User: Which surface of the chaperone modulator CbpM, from Alcaligenaceae, does this 94-residue minibinder cover?

Target: MKSMTVYSAVSVDDHAPVSVHELARLCDQQLEWVITLVHEGVLNLDLQGEPDKWVFESHYVGRARQVSRLQRDFDVNLEAAALMTDLMEEIRALRAQLGR

Starting binder: DEEEDEREIRELIRRLRRARDFDEFIRVLRELYRVLRRLLRRRPPSGSRRSRIIRRVIRVLEFILELLALGRRLTERQQQRLIAFLDSQFAEDR

Structure prediction before any mutation:
């Protein structure tokens, strides 16, 4: 059985910002979880004003999704998941620098 | 003795919180890791709540130890998050 080859689009950085509601949906989390994420400094963002006015650039979306996955996969709280996300990013960067 | 193990763990967490410099912080952290690994090896029921907590903490510590082995330090925020996490896992009877 031959399937039609589907060309994947070249992956480009998506800088389309998302709302707090869209971020919660993308992370499979409640709105309150996103608000906590910001207030606890997990994203290293200092956002002002009403949550309904917040916008999140794509790299913060990726970071939030990783935090959510780690909470689920490792059964850890937000503090641990945020820490693990930071460490994983740093380890990956260092390994790339060292050719590993 | 489970109660003595708990006391040992809490003392190490207290020492992490009071560490005067990063070298002391890391020394205490490595000791905590060694203690938790020892306790996990000696516990018969692998599915117990206590074993799950210990394994969870060990996984977090392993990321930290790898970062340190690569020559990086924890930021103050990262240290605070670690201590908060440890307190949540081993806090006095709730």
């Amino acid at each position: 059985m031959k399937s039609m080859t589907v060309y994947s689009a070249v992956s480009v950085d998506d800088h389309a910002p998302v709302s707090v509601h869209e971020l919660a949906r993308l992370c499979d989390q409640q709105l309150e979880w996103v608000i906590t994420l910001v207030h606890e400094g997990v994203l290293n963002l200092d956002l002002q004003g009403e949550p309904d006015k917040w916008v999140f650039e794509s790299h913060y979306v990726g970071r939030a999704r990783q935090v959510s996955r780690l909470q689920r996969d490792f059964d850890v709280n937000l503090e641990a998941a945020a820490l693990m996300t930071d460490l994983m990013e740093e380890i990956r960067a260092l390994r790339a620098q060292l050719g590993r | 003795d489970e109660e003595e193990d708990e006391r040992e763990i809490r003392e190490l967490i207290r020492r992490l919180r009071r560490a005067r410099d990063f070298d002391e912080f890391i020394r205490v952290l490595r000791e905590l890791y060694r203690v938790l690994r020892r306790l996990l090896r000696r516990r018969p029921p692998s599915g117990s709540r206590r074993s799950r907590i210990i394994r969870r903490v060990i996984r977090v510590l392993e990321f930290i130890l790898e970062l340190l082995a690569l020559g990086r330090r924890l930021t103050e925020r990262q240290q605070q998050r670690l201590i908060a996490f440890l307190d949540s896992q081993f806090a006095e009877d709730r």

Expert: A mostly helical one. Binder helices 3 and 4 cover a hydrophobic strip including target L83, M84, L87, M88 and I91, bordered by the charged D75, E79, E90 and R95. All structures and outcomes here are computed, with no experimental confirmation.

User: Can the E66V, R77N variant out-bind the starting design?

Expert: No, it is predicted to fall short. Binder E66 forms a salt bridge with target R95, while R77 hydrogen-bonds to target G41 and N44. Valine lacks the charge and asparagine the reach, so either could matter, but the variant cannot be placed reliably.

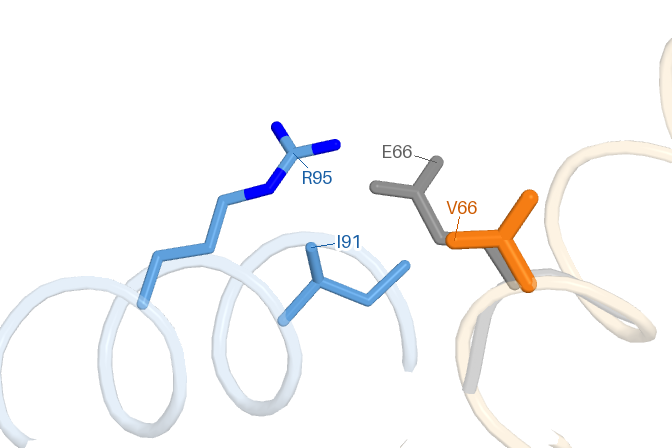
E66V overlaid on the earlier pose near target I91 and R95, with the old side chain gray, the new orange and target residues blue. In every panel, a dashed line is a polar contact in that particular model; the text goes by what most predictions agree on, which may be fewer bonds.

User: How would binding shift with E66D and F85A?

Expert: It would likely weaken. The variant's position is uncertain, but aspartate may struggle to reach target R95, and alanine removes the ring resting on target A80.

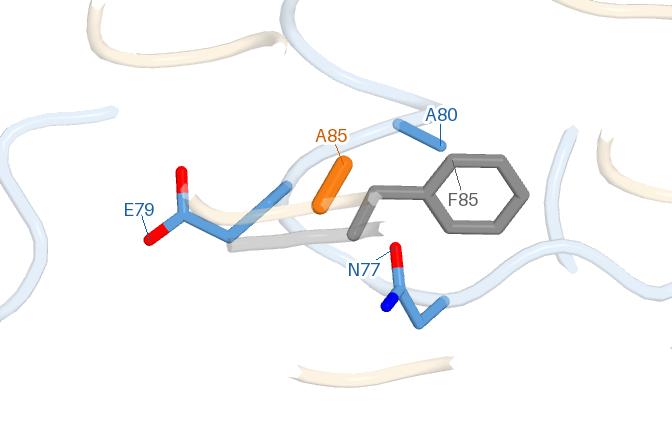
F85A beside target N77, E79 and A80.

User: Gain, loss or no change from L74Y with L82F?

Expert: A predicted loss. The binder's loop residue L74 grazes target L87, and its L82 meets target L83. Aromatic rings may crowd these spots, though no dependable pose shows it.

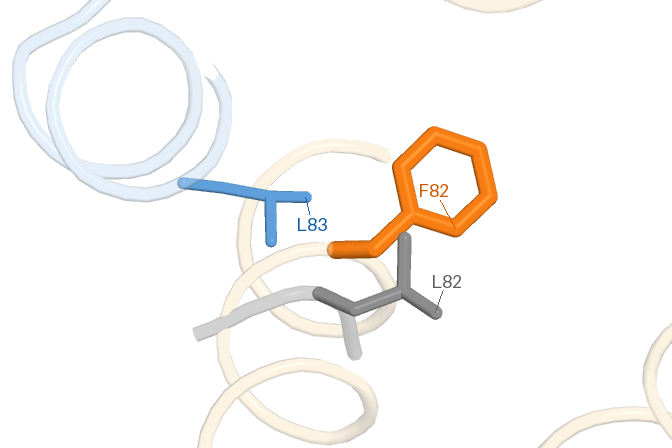
L82F beside target L83.

User: Rate L67A with Q78A as positive, negative or null for affinity.

Expert: Negative, most likely. Binder L67 lies against target E90 and I91, and Q78 against target L83. Trimming both may remove too much contact surface; the prediction settles on no clear arrangement.

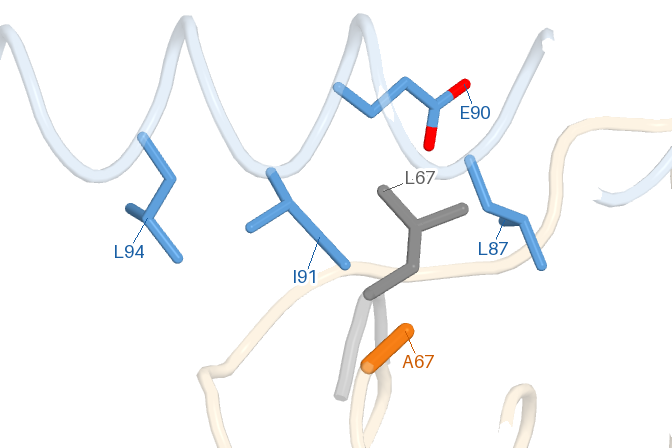
L67A among target L87, E90, I91 and L94.

User: Does R56L make the binder stickier?

Expert: No, it is modelled as less sticky. Binder R56 touches target V76 and holds target D75 through both a salt bridge and a backbone hydrogen bond. Leucine can make neither bond, which plausibly explains why the docking becomes uncertain.

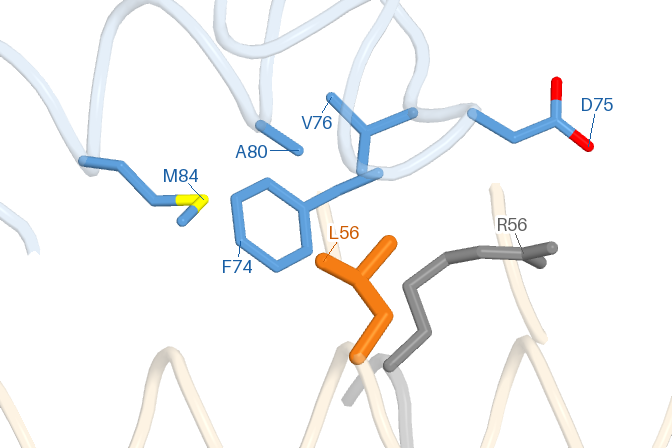
R56L near target F74, D75 and V76.

User: Can the E62D, F63V variant out-bind the starting design?

Expert: Yes, it is predicted to, and it becomes the current lead. Binder V63 keeps the ring's contacts with target L87 and M88 but gives up M84, while binder R81 gains target L83. Position 62 has no steady contact either way. A smaller side chain may seat helix 3 better, though this step isolates neither mutation.

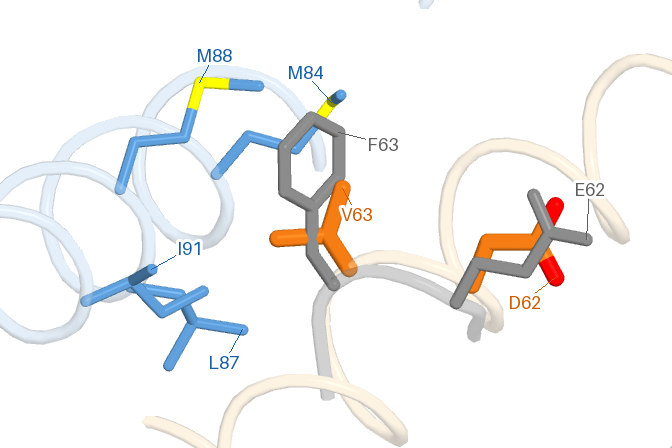
F63V and E62D with target M84, L87, M88 and I91.

User: How would binding shift with R81L and S88Q?

Expert: It would likely weaken. Binder Q88 hydrogen-bonds to target N77, which serine only brushes in the current lead. However, L81 loses arginine's salt bridge to target E79 and its bond to the target E40 backbone, and binder L82 leaves target L83. These losses seem to outweigh the gain.

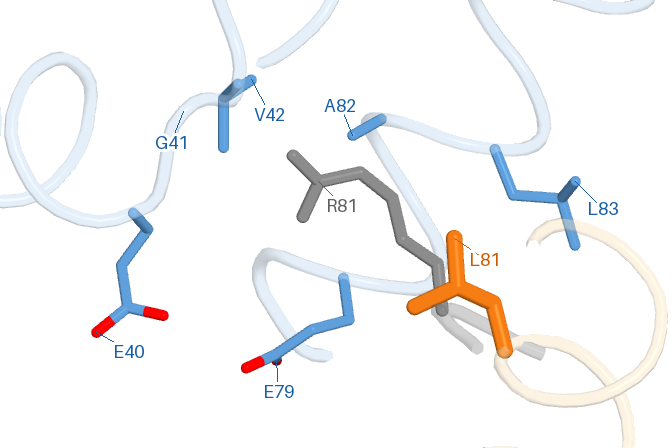
R81L near target E40, E79 and L83.

User: Gain, loss or no change from R59M with R72Y?

Expert: A large predicted loss, with no trustworthy pose. In the current lead, R59 leans on target F74, while R72 pairs with target E90 and touches L94 nearby. Tyrosine cannot keep that salt bridge, though methionine may share the blame.

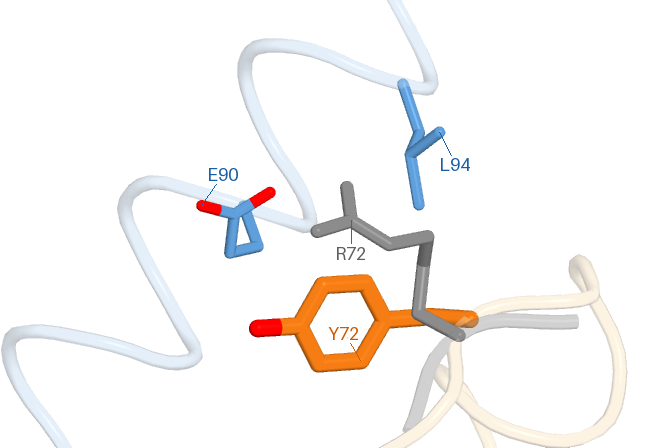
R72Y beside target E90 and L94.

User: How do you rate R56N with F85P for affinity?

Expert: Strongly negative, most likely, and the binding mode is unresolved. Asparagine removes the charge facing target D75. Proline replaces a ring contacting target V76 and A80, and may also distort binder helix 4.

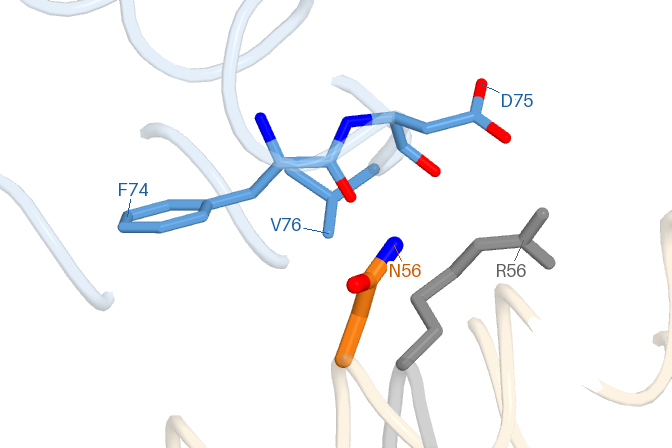
R56N overlaid on the earlier pose near target F74, D75 and V76.

User: Does R81F make the binder stickier?

Expert: No, it is predicted to be less sticky. Phenylalanine lies against target E79 and L83 but, like leucine, forms neither the E79 salt bridge nor the bond to target E40. Hydrophobic contact apparently cannot replace those polar links.

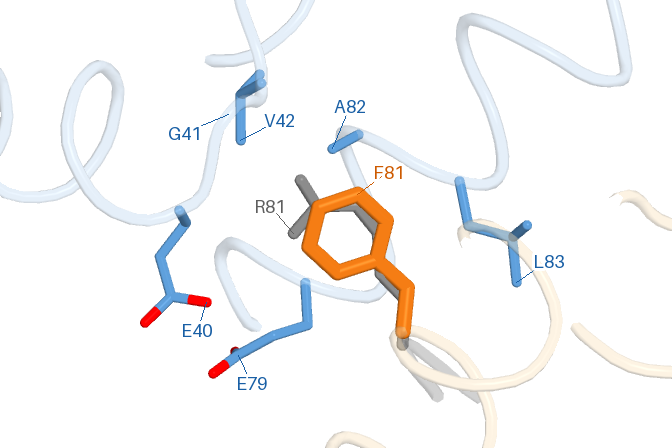
R81F near target E40, E79 and L83.

User: Can the L67D, F85L variant out-bind the current lead?

Expert: No, it falls far short in the prediction and has no reliable placement. Binder L67 contacts target E90 and I91, so aspartate would put a negative charge beside an acid and a hydrophobic side chain. Binder L85 may also cover target V76 and A80 less well.

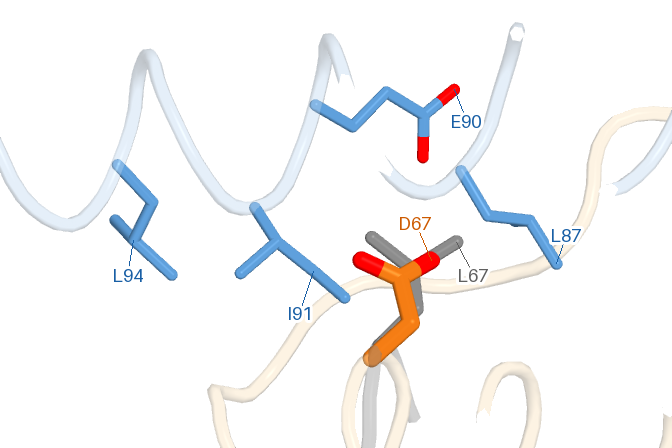
L67D among target L87, E90, I91 and L94.

User: How would binding shift with Q78M?

Expert: It would likely weaken. Methionine keeps target L83 and adds L87, but loses glutamine's hydrogen bond to target E90. The polar tip seems worth more here than extra nonpolar contact.

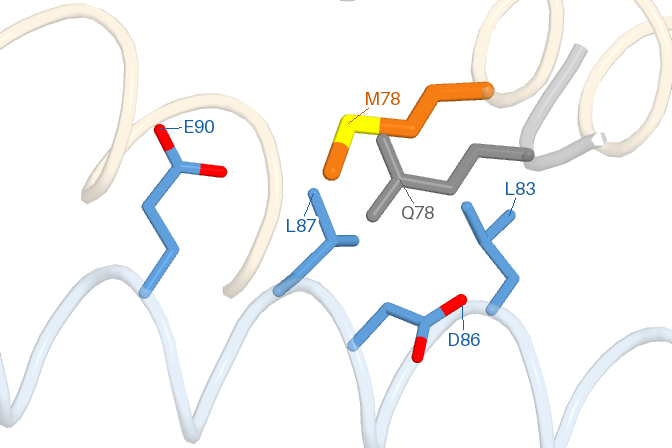
Q78M near target L83, L87 and E90.

User: Gain, loss or no change from R59T?

Expert: A predicted gain, carried forward in the current lead. Both side chains touch target F74, so the contacts do not explain the improvement.

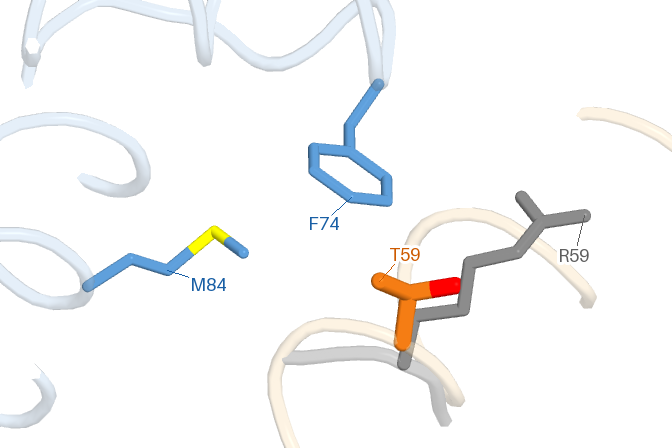
R59T beside target F74 and M84.

User: Rate Q78I with R81H for affinity.

Expert: Strongly negative, most likely. Isoleucine removes the binder's amide beside target L83, and histidine, shorter and mostly neutral, is unlikely to keep arginine's links to target E40 and E79. Without a credible pose, both explanations remain inferences.

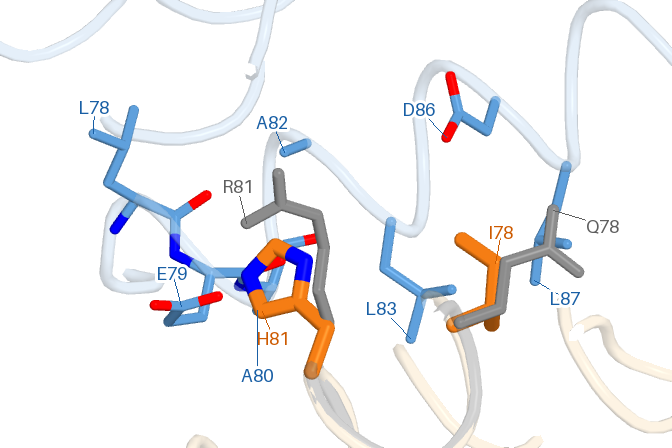
R81H and Q78I overlaid on the earlier pose near target E79, A82 and L83.

User: Do R56E and L70I make the binder stickier?

Expert: No, it is modelled as far less sticky, with its position in doubt. Glutamate would face target D75 with a like charge, probably turning attraction into repulsion. Isoleucine may also disturb the fit of binder position 70 against target I91 and L94.

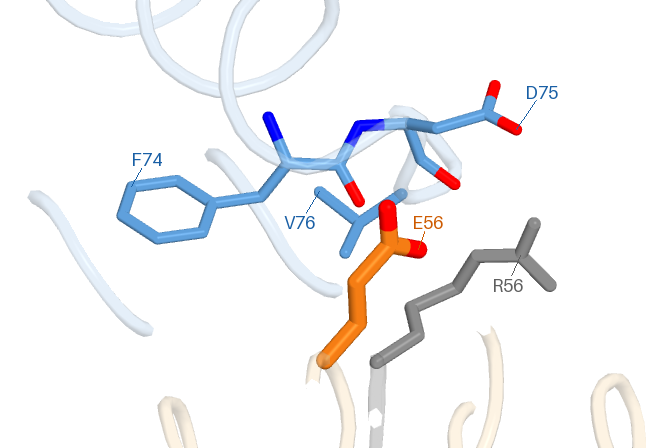
R56E near target F74, D75 and V76.

User: Can the V28I, I64V variant out-bind the current lead?

Expert: Yes, by prediction it can, and both mutations are kept. Binder position 64 touches target L87 before and after, while position 28, in helix 2, has no steady target contact. The contacts leave the gain unexplained, and either mutation could be responsible.

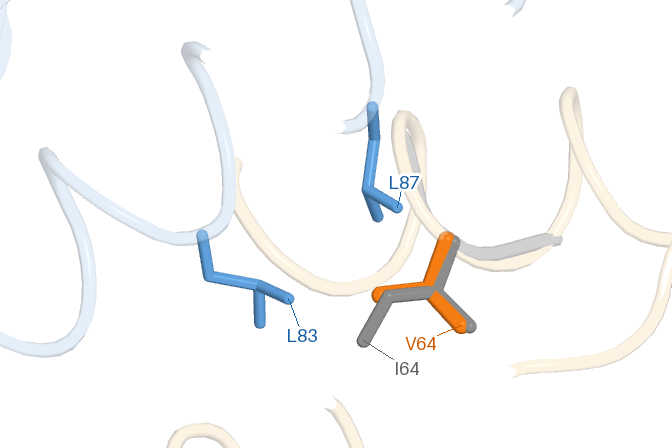
I64V beside target L83 and L87.

User: How would binding shift with L67A alone?

Expert: It would probably strengthen, making this the current lead. Alanine keeps target L87 and I91 but releases E90. Binder V60, V63 and R81 gain packing against target A80, M84 and E79 respectively, while binder L70 and R72 leave target L94, suggesting that the helices resettle. The earlier loss with this mutation may therefore reflect its partner Q78A, or the different surrounding residues in that step.

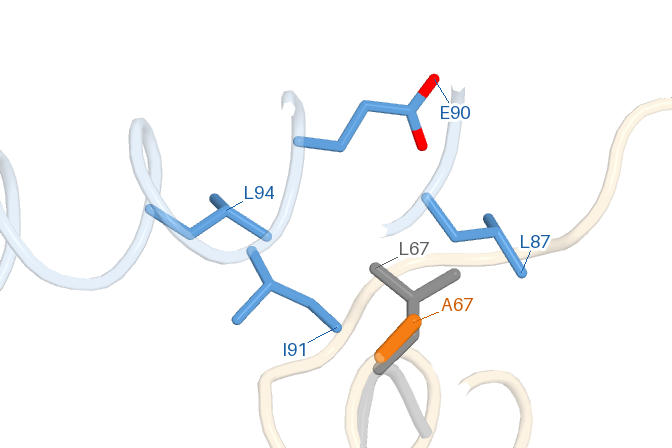
L67A among target L87, E90, I91 and L94.

User: Gain, loss or no change from P45G with Q79K?

Expert: Essentially no predicted change, so neither is kept. Binder position 45 sits in a loop and 79 in helix 4, and neither steadily touches the target before or after.

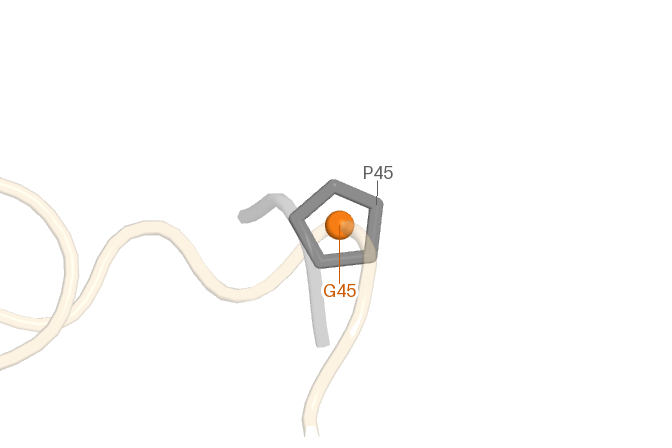
P45G, with no target residue close enough to draw.

User: Which design comes out best overall?

Expert: The one carrying V28I, R59T, E62D, F63V, I64V and L67A. It is predicted to bind far better than the start, with a confidently modelled interface.

Final binder: DEEEDEREIRELIRRLRRARDFDEFIRILRELYRVLRRLLRRRPPSGSRRSRIIRRVITVLDVVLEALALGRRLTERQQQRLIAFLDSQFAEDR

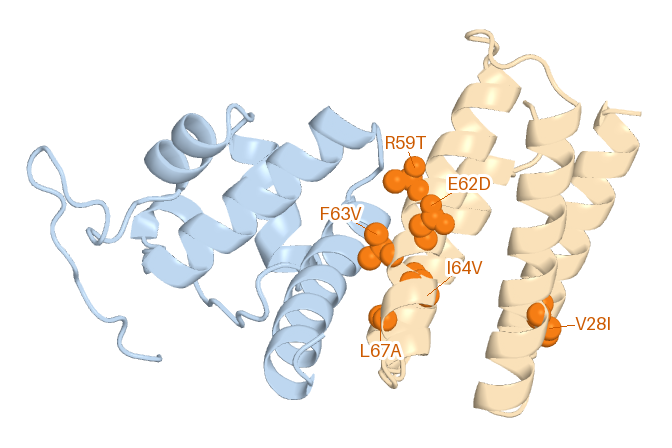
The final complex, with the target pale blue, the binder pale orange and the changed side chains as orange spheres.

User: What does this target want from a binder?

Expert: The predictions favor compact side chains along binder helix 3: valines at 60, 63 and 64 and alanine at 67 against the target's hydrophobic strip, plus threonine at 59 against target F74. Binder L70, L82 and F85 complete the nonpolar face, although they change only in paired mutations, so their individual worth is uncertain.

Around that face, the predictions favor polar partners, most clearly binder R56 for target D75, R81 for target E79 and E40, and Q78 for target E90. Binder E66 and R72 also retain salt bridges, to target R95 and E90 respectively. The changes to avoid appear to be trading these polar groups for hydrophobic ones, placing acids opposite target D75 or E90, and putting proline in helix 4.